Engineer: A cysteine sits in a loop of this site, between a histidine and an arginine. The target is 6-carboxy-5,6,7,8-tetrahydropterin synthase from Eubacteriales, possibly a single domain of it.

Target sequence: MDLLFTVGVKREFEAAHKLEGDFGPASSLHGHTYQVEVEVSGKELDKKGVLFDLGHLKESLNKVIAPLHCRYLNELEAFKAKNPTAENVSKYILECLLPEIENKSKNIQRLKVTVWESSFAFACCSIEF

Starting minibinder, 63 residues: SDRVKIRIFGEDFDFPAENAEEVLAVLLKAPGVDEAERRRILDFLRENADAADDDEVLEYEIV

Predicted structure:
């Protein structure tokens, strides 16, 4: 039986977006404080008992979300052809983090990014290596 | 200027000038900034954004 270890970091950023499509009577322009959770998983720890350097993961996540913070997401290049839904935000963040995971550790089997739009609504995107 | 760049409480905001007031109003409501402060910030933006260069960062300070 193989154990699976998961470690992760959580950060937040604030942004505004407008979702194209008729999803409700309220104005489509909304602001959120997004909660972003990044998890990496793997089967083996190093000799110091570490799966992945969380300080490095936190720093990498900070660099990815800094260009999103206090912005109108719809005008950003990443979201000009895609609605900045929680799903697409989670995918964008995952894609930005992939090089950091693939280049830094061969023991990692999964990367998962979860984006919360509120205390009760989230979307996530994950990839297995 | 095509863009508005404004620093508020150490946070840098950057968005298109054409919808800057609407976007900023939405962002200021989310983080719990009080209503009087929101009005002062939006008034500051309204009074100063047209005069700013494209690269200029407007700096709003609380006394």
């Amino acid at each position: 039986m193989d154990l699976l270890f998961t470690v992760g970091v959580k950060r937040e950023f604030e942004a505004a977006h407008k979702l194209e499509g008729d999803f409700g009577p309220a104005s489509s322009l909304h602001g959120h404080t997004y909660q972003v959770e990044v998890e990496v998983s793997g089967k083996e720890l190093d000799k110091k008992g570490v799966l992945f350097d969380l300080g490095h993961l936190k720093e990498s996540l900070n660099k990815v979300i800094a260009p999103l913070h206090c912005r109108y997401l719809n005008e950003l290049e990443a979201f000009k052809a895609k609605n900045p839904t929680a799903e697409n935000v989670s995918k964008y963040i995952l894609e930005c983090l992939l090089p950091e995971i693939e280049n830094k550790s061969k023991n990692i089997q999964r990367l998962k990014v979860t984006v919360w739009e509120s205390s009760f609504a989230f979307a996530c995107c994950s990839i297995e290596f | 200027s095509d863009r508005v760049k404004i620093r508020i409480f150490g946070e840098d905001f950057d968005f298109p000038a054409e919808n800057a007031e609407e976007v900023l109003a939405v962002l200021l409501k989310a983080p719990g900034v009080d209503e009087a402060e929101r009005r002062r910030i939006l008034d500051f933006l309204r009074e100063n954004a047209d005069a700013a260069d494209d690269d200029e960062v407007l700096e709003y300070e609380i006394v």

Analyst: All structures here are computed, and every change in binding is a prediction rather than a measurement. The starting design has no reliable pose. Each mutant carries replacements in the binder and is compared with the template, the best design so far.

Engineer: Would you expect F13→H/N19→T to destabilise the complex?

Analyst: Yes, it is likely destabilised. The positions lie in the binder's second strand and a loop, but neither design docks convincingly, so contacts offer no explanation.

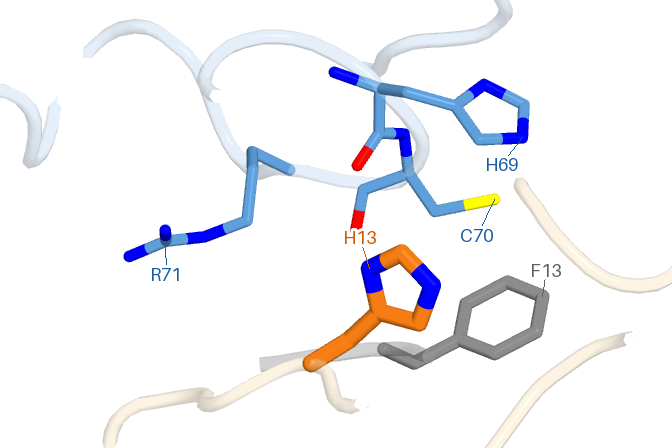
F13→H near target H69, C70 and R71, with the old side chain gray, the new one orange and target residues blue. In every panel, a dashed line is a polar contact in that particular model; the description keeps to bonds found in a majority of the models.

Engineer: Does D12→V make the association less stable?

Analyst: No, it is predicted to become more stable, and this mutant becomes the template. A credible pose appears, although the valine only grazes target C70. Valine suits strands, so it may help by steadying the binder's second strand.

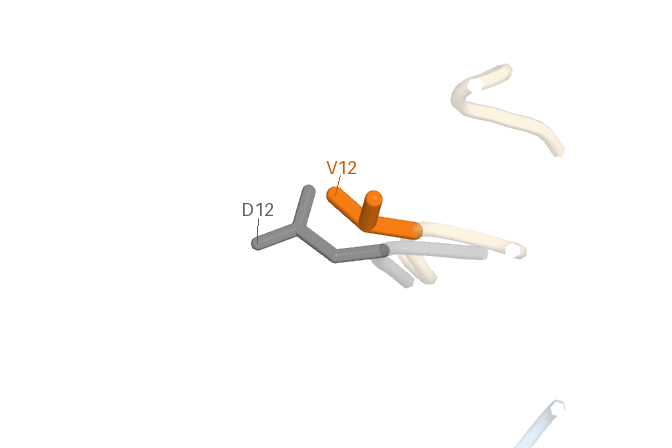
D12→V, with no target residue close enough to be drawn.

Engineer: Does D14→E/N19→L leave the target bound more firmly?

Analyst: No, less firmly in the prediction. The longer acid keeps the backbone hydrogen bonds to target C70 and R71 and adds a salt bridge to R71. The leucine rests against target Y72, which the asparagine only brushed. Binder F15 loses its packing on R71, which may offset those additions.

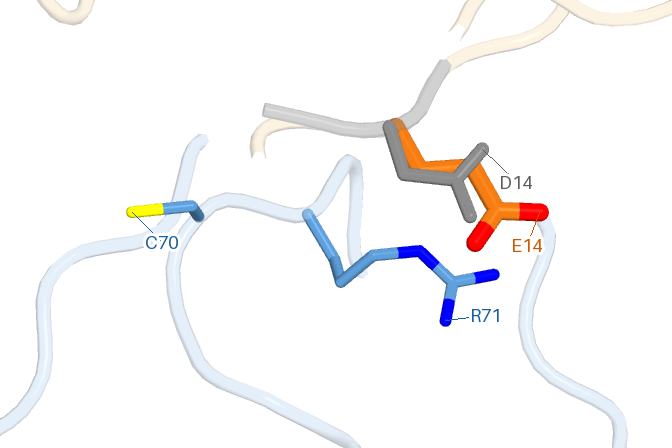
D14→E beside target C70 and R71.

Engineer: Is E22→L favourable for binding?

Analyst: No, it is predicted to be very unfavourable. The glutamate, in the binder's first helix, lies against target L29. Leucine might seem a natural partner, yet the pose becomes uncertain, suggesting that this position needs more than a hydrophobic surface.

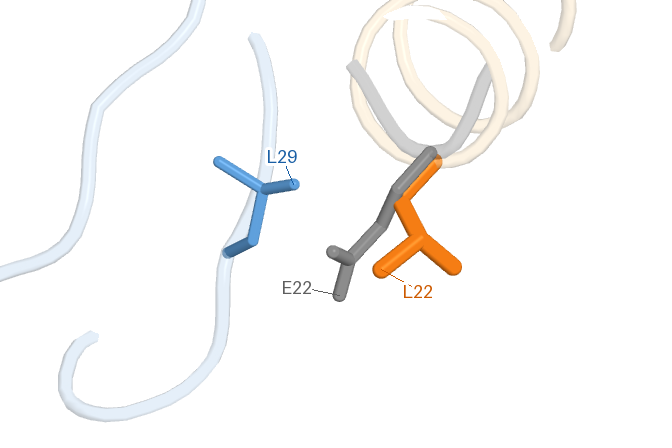
E22→L near target L29, with the mutant laid onto the earlier design's pose.

Engineer: Is F13→L/F15→L a gain, a loss or neutral?

Analyst: A large predicted loss. Binder F13 packs against target C70, and binder F15 against R71. With both rings gone from the strand, no dependable pose remains, though neither replacement can be blamed alone.

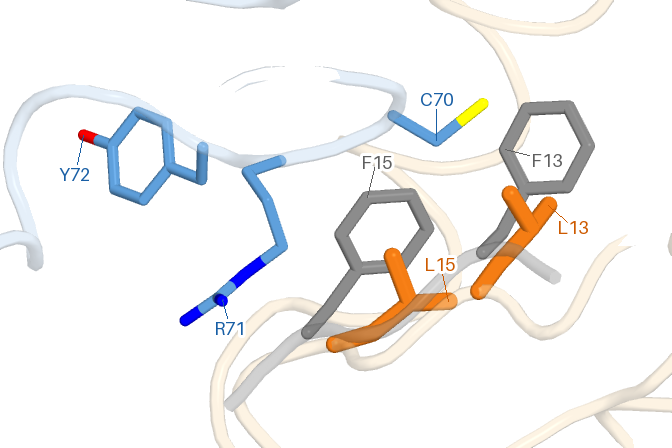
F13→L/F15→L near target C70, R71 and Y72.

Engineer: Which binds more strongly, E11→R/L27→I or the template?

Analyst: The template, by the prediction. Its strand residue E11 hydrogen-bonds to target H69, and its helix residue L27 sits on target A15 and A16. The mutant has no settled pose, which could reflect the charge reversal, isoleucine's different branching, or both.

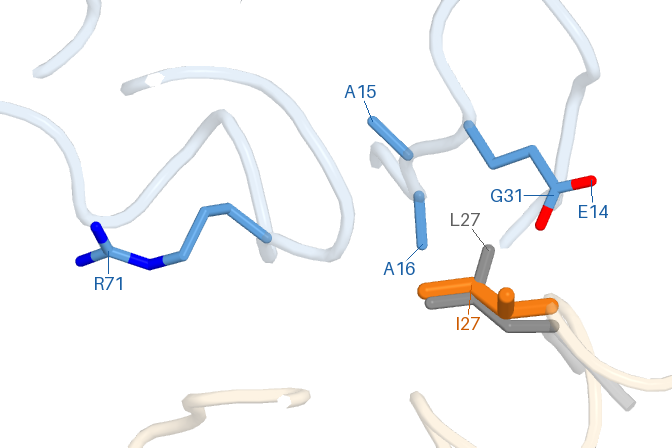
L27→I among target E14, A15, A16, G31 and R71.

Engineer: Would you expect F13→Y/P31→R to destabilise the complex?

Analyst: No, it is likely stabilised greatly, making this the new template. Tyrosine keeps the packing on target C70 and adds a hydrogen bond to target E14. The proline in the binder's helix makes no steady contact, whereas arginine lies along that same glutamate and forms a salt bridge. Binder E11, L27 and A30 also gain packing. Both replacements supply partners for the target's acid, so the credit cannot be divided.

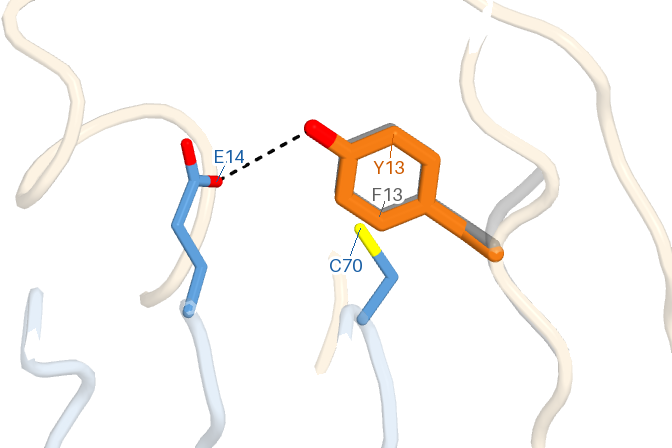
F13→Y beside target E14 and C70.

Engineer: Does Y13→R make the association less stable?

Analyst: Yes, the predicted stability falls. Arginine still touches target C70 but loses the hydrogen bond to target E14. Binder E11 and D14 also lose contacts with C70, and binder L27 with E14. An aromatic ring may seat this strand better than a flexible chain.

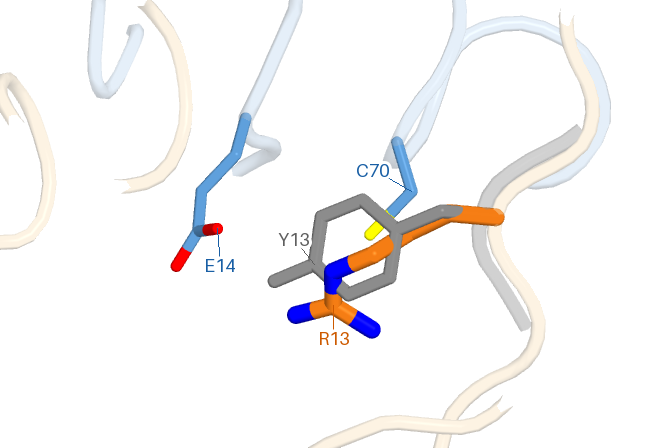
Y13→R beside target E14 and C70.

Engineer: Does F15→A/E22→F leave the target bound more firmly?

Analyst: No, far less firmly in the model. Alanine gives up the packing on target R71 and just skims E75, while the new phenylalanine touches target L29 as lightly as the glutamate does. Binder Y13 loses its hydrogen bond, though binder L27 gains contact with target C70. Either replacement could be responsible.

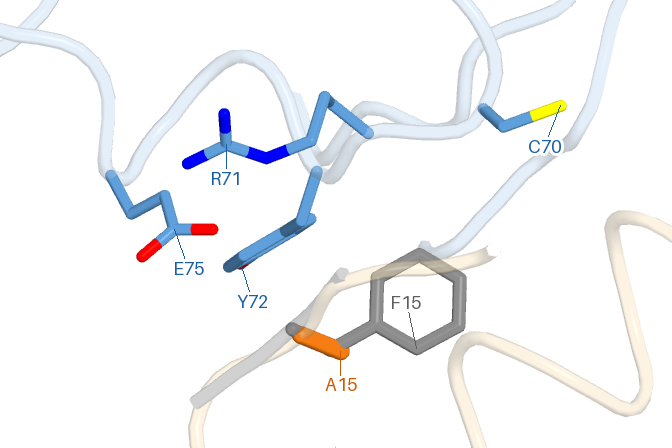
F15→A near target C70, R71, Y72 and E75.

Engineer: Is A30→V a favourable change?

Analyst: It is predicted to be about neutral, so the template stays. Valine extends this helix position's contact from target G31 to H32. Binder L27 trades target E14 for C70, and binder Y13 loses its hydrogen bond. There seems to be room for a slightly larger side chain, without clear benefit.

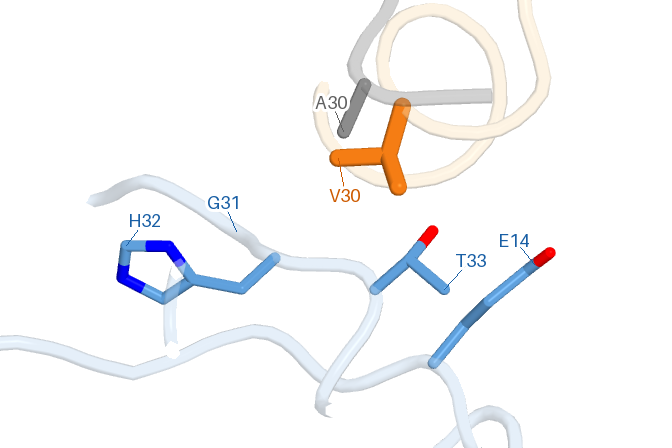
A30→V near target E14, G31, H32 and T33.

Engineer: Would you label L27→W a gain, a loss or neutral?

Analyst: A large predicted loss. Leucine fits against target E14, A15 and A16, while the tryptophan mutant has no trustworthy pose. The bulky ring probably cannot fit where the helix approaches this target strand.

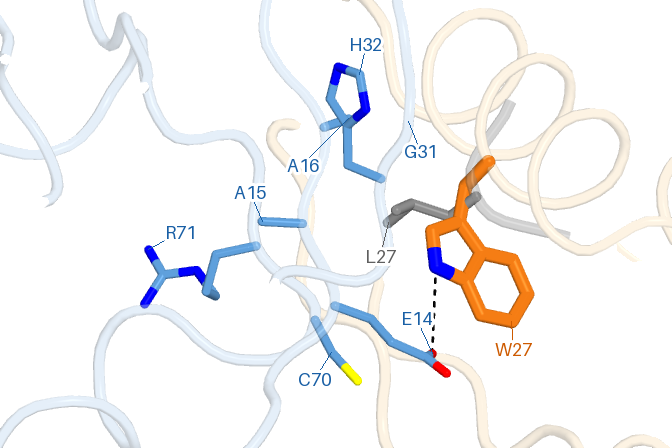
L27→W among target E14, A15, A16, G31, H32, C70 and R71.

Engineer: Which binds more strongly, F15→L/V26→A or the template?

Analyst: The mutant appears stronger in the prediction and becomes the template. Leucine gives up the ring's packing on target R71 and only brushes C70. Alanine, in the helix, keeps target H30 but lets go of L29. Binder L27 shifts from target E14 to C70, and hydrogen bonds from binder Y13 to E14 and binder D14 to C70 disappear. These contacts do not explain the gain, but F15→L is evidently tolerable in this setting.

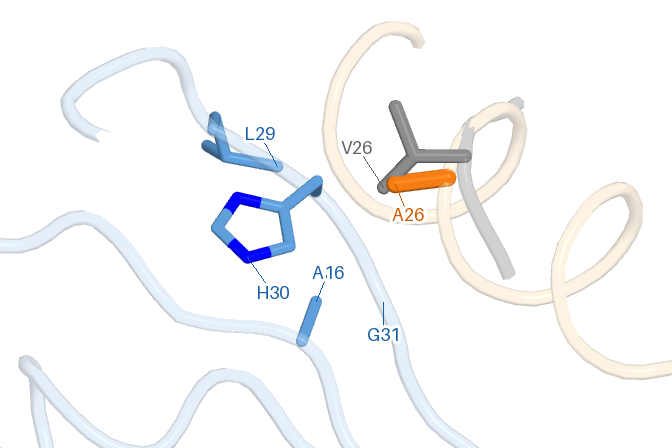
V26→A near target A16, L29, H30 and G31.

Engineer: Would you expect A30→L/R31→F to destabilise the complex?

Analyst: Yes, it is likely destabilised severely. Leucine keeps target G31 and H32 and reaches E14. Phenylalanine packs on target E14 and C70 but cannot form arginine's salt bridge. Binder N19 gains packing on target Y72, while binder E11 loses it on H69. Surrounding the target's acid with hydrophobic groups and removing its countercharge is a plausible cause.

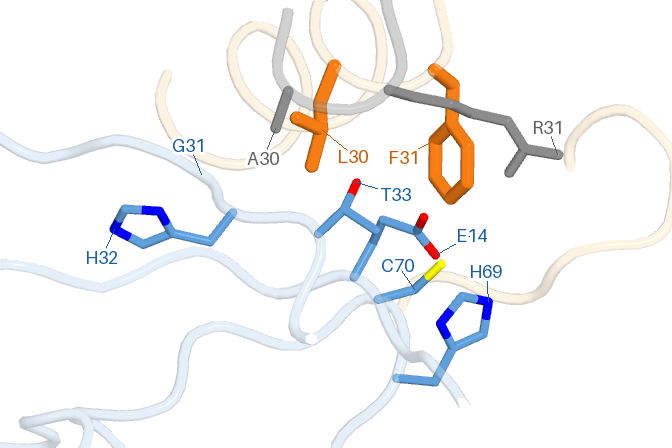
A30→L/R31→F near target E14, G31, H32, T33, H69 and C70.

Engineer: Does R3→M/E22→F make the association less stable?

Analyst: Yes, it is computed to be less stable. R3, in the binder's first strand, forms a salt bridge with target E75 despite the like charge of target R71 nearby. Methionine hardly reaches either, and phenylalanine loosens the contact with target L29. Binder D14 regains its backbone bond to target C70, apparently too little to compensate.

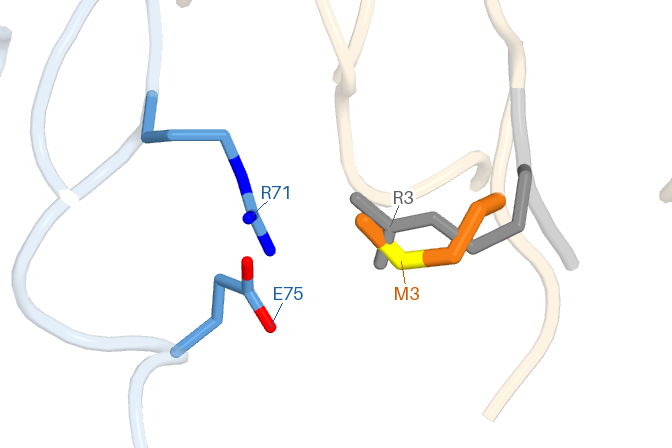
R3→M near target R71 and E75.

Engineer: Does P16→F leave the target bound more firmly?

Analyst: No, it is predicted to hold far less firmly. Proline, in the second strand, nestles against target Y72 and E75, whereas phenylalanine keeps only E75. The compact ring probably matters for its fit, its restraint on the backbone, or both.

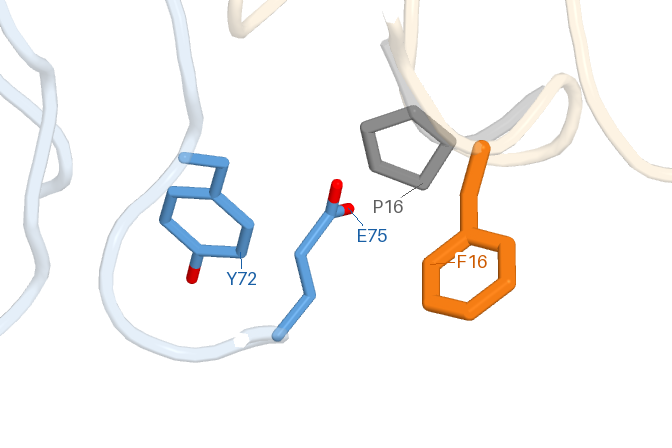
P16→F beside target Y72 and E75.

Engineer: Is D14→E/A26→E favourable?

Analyst: No, the prediction is unfavourable. At binder position 14, glutamate keeps the backbone bond to target R71 and adds packing, a salt bridge to R71 and a backbone bond to C70. At position 26 it reaches target L29 as well as H30. The extra contacts leave the loss unexplained. Both mutants with D14→E fare worse, but each carries a second replacement.

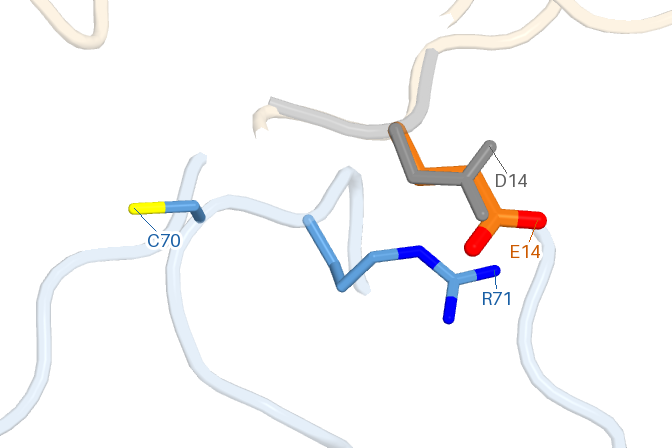
D14→E next to target C70 and R71.

Engineer: Is R3→L/L27→M a gain, a loss or neutral?

Analyst: A large predicted loss. Leucine forfeits the salt bridge to target E75 and scarcely touches it or R71. Methionine keeps target A15, A16 and C70 and adds R71. Binder D14 exchanges its backbone bond to R71 for one to C70 and a salt bridge to R71. Losing the arginine is a suspect shared with the R3→M mutant, though neither isolates it.

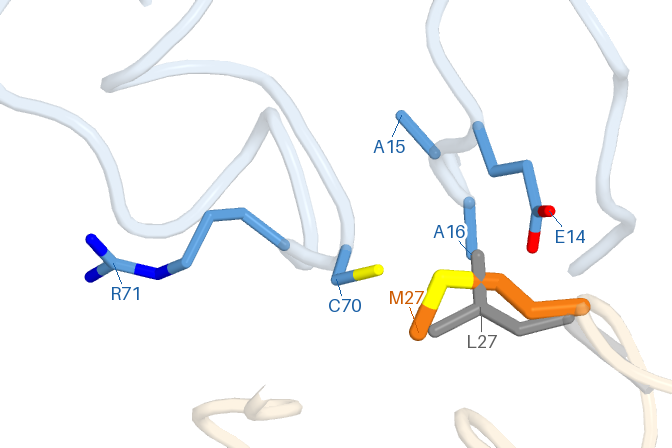
L27→M among target E14, A15, A16, C70 and R71.

Engineer: Which design is best overall?

Analyst: The one carrying D12→V/F13→Y/F15→L/V26→A/P31→R. It has a confidently modelled interface and is predicted to bind far better than the start.

Final sequence: SDRVKIRIFGEVYDLPAENAEEVLAALLKARGVDEAERRRILDFLRENADAADDDEVLEYEIV

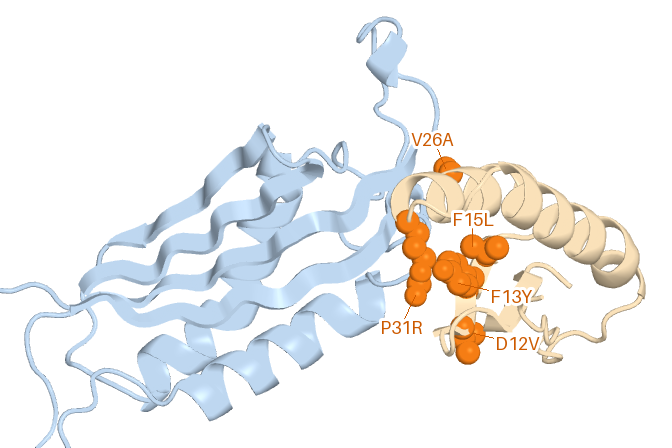
The whole final complex, with the target pale blue, the binder pale orange and side chains that differ from the start as orange spheres.

Engineer: What does this target want from a binder?

Analyst: The predictions favor a strand running along target H69 to Y72. On the binder, that means E11 hydrogen-bonding to H69, an aromatic residue at 13 on C70, D14's backbone bonding to R71, and P16 against Y72 and E75. Valine at 12 helps with little direct contact.

They also favor a helix with E22 and V23 on target L29, L27 on target A15, A16 and C70, and small residues at 26 and 30 facing target H30 to H32. Binder R31 and R3 pair with target E14 and E75, though the evidence for both arginines comes from combined replacements.

They disfavor large rings at binder positions 16 and 27, arginine at 13, hydrophobic replacements at 22 and, less certainly, removing either arginine. Extra contacts alone are a poor guide, since several mutants add them and still lose predicted binding.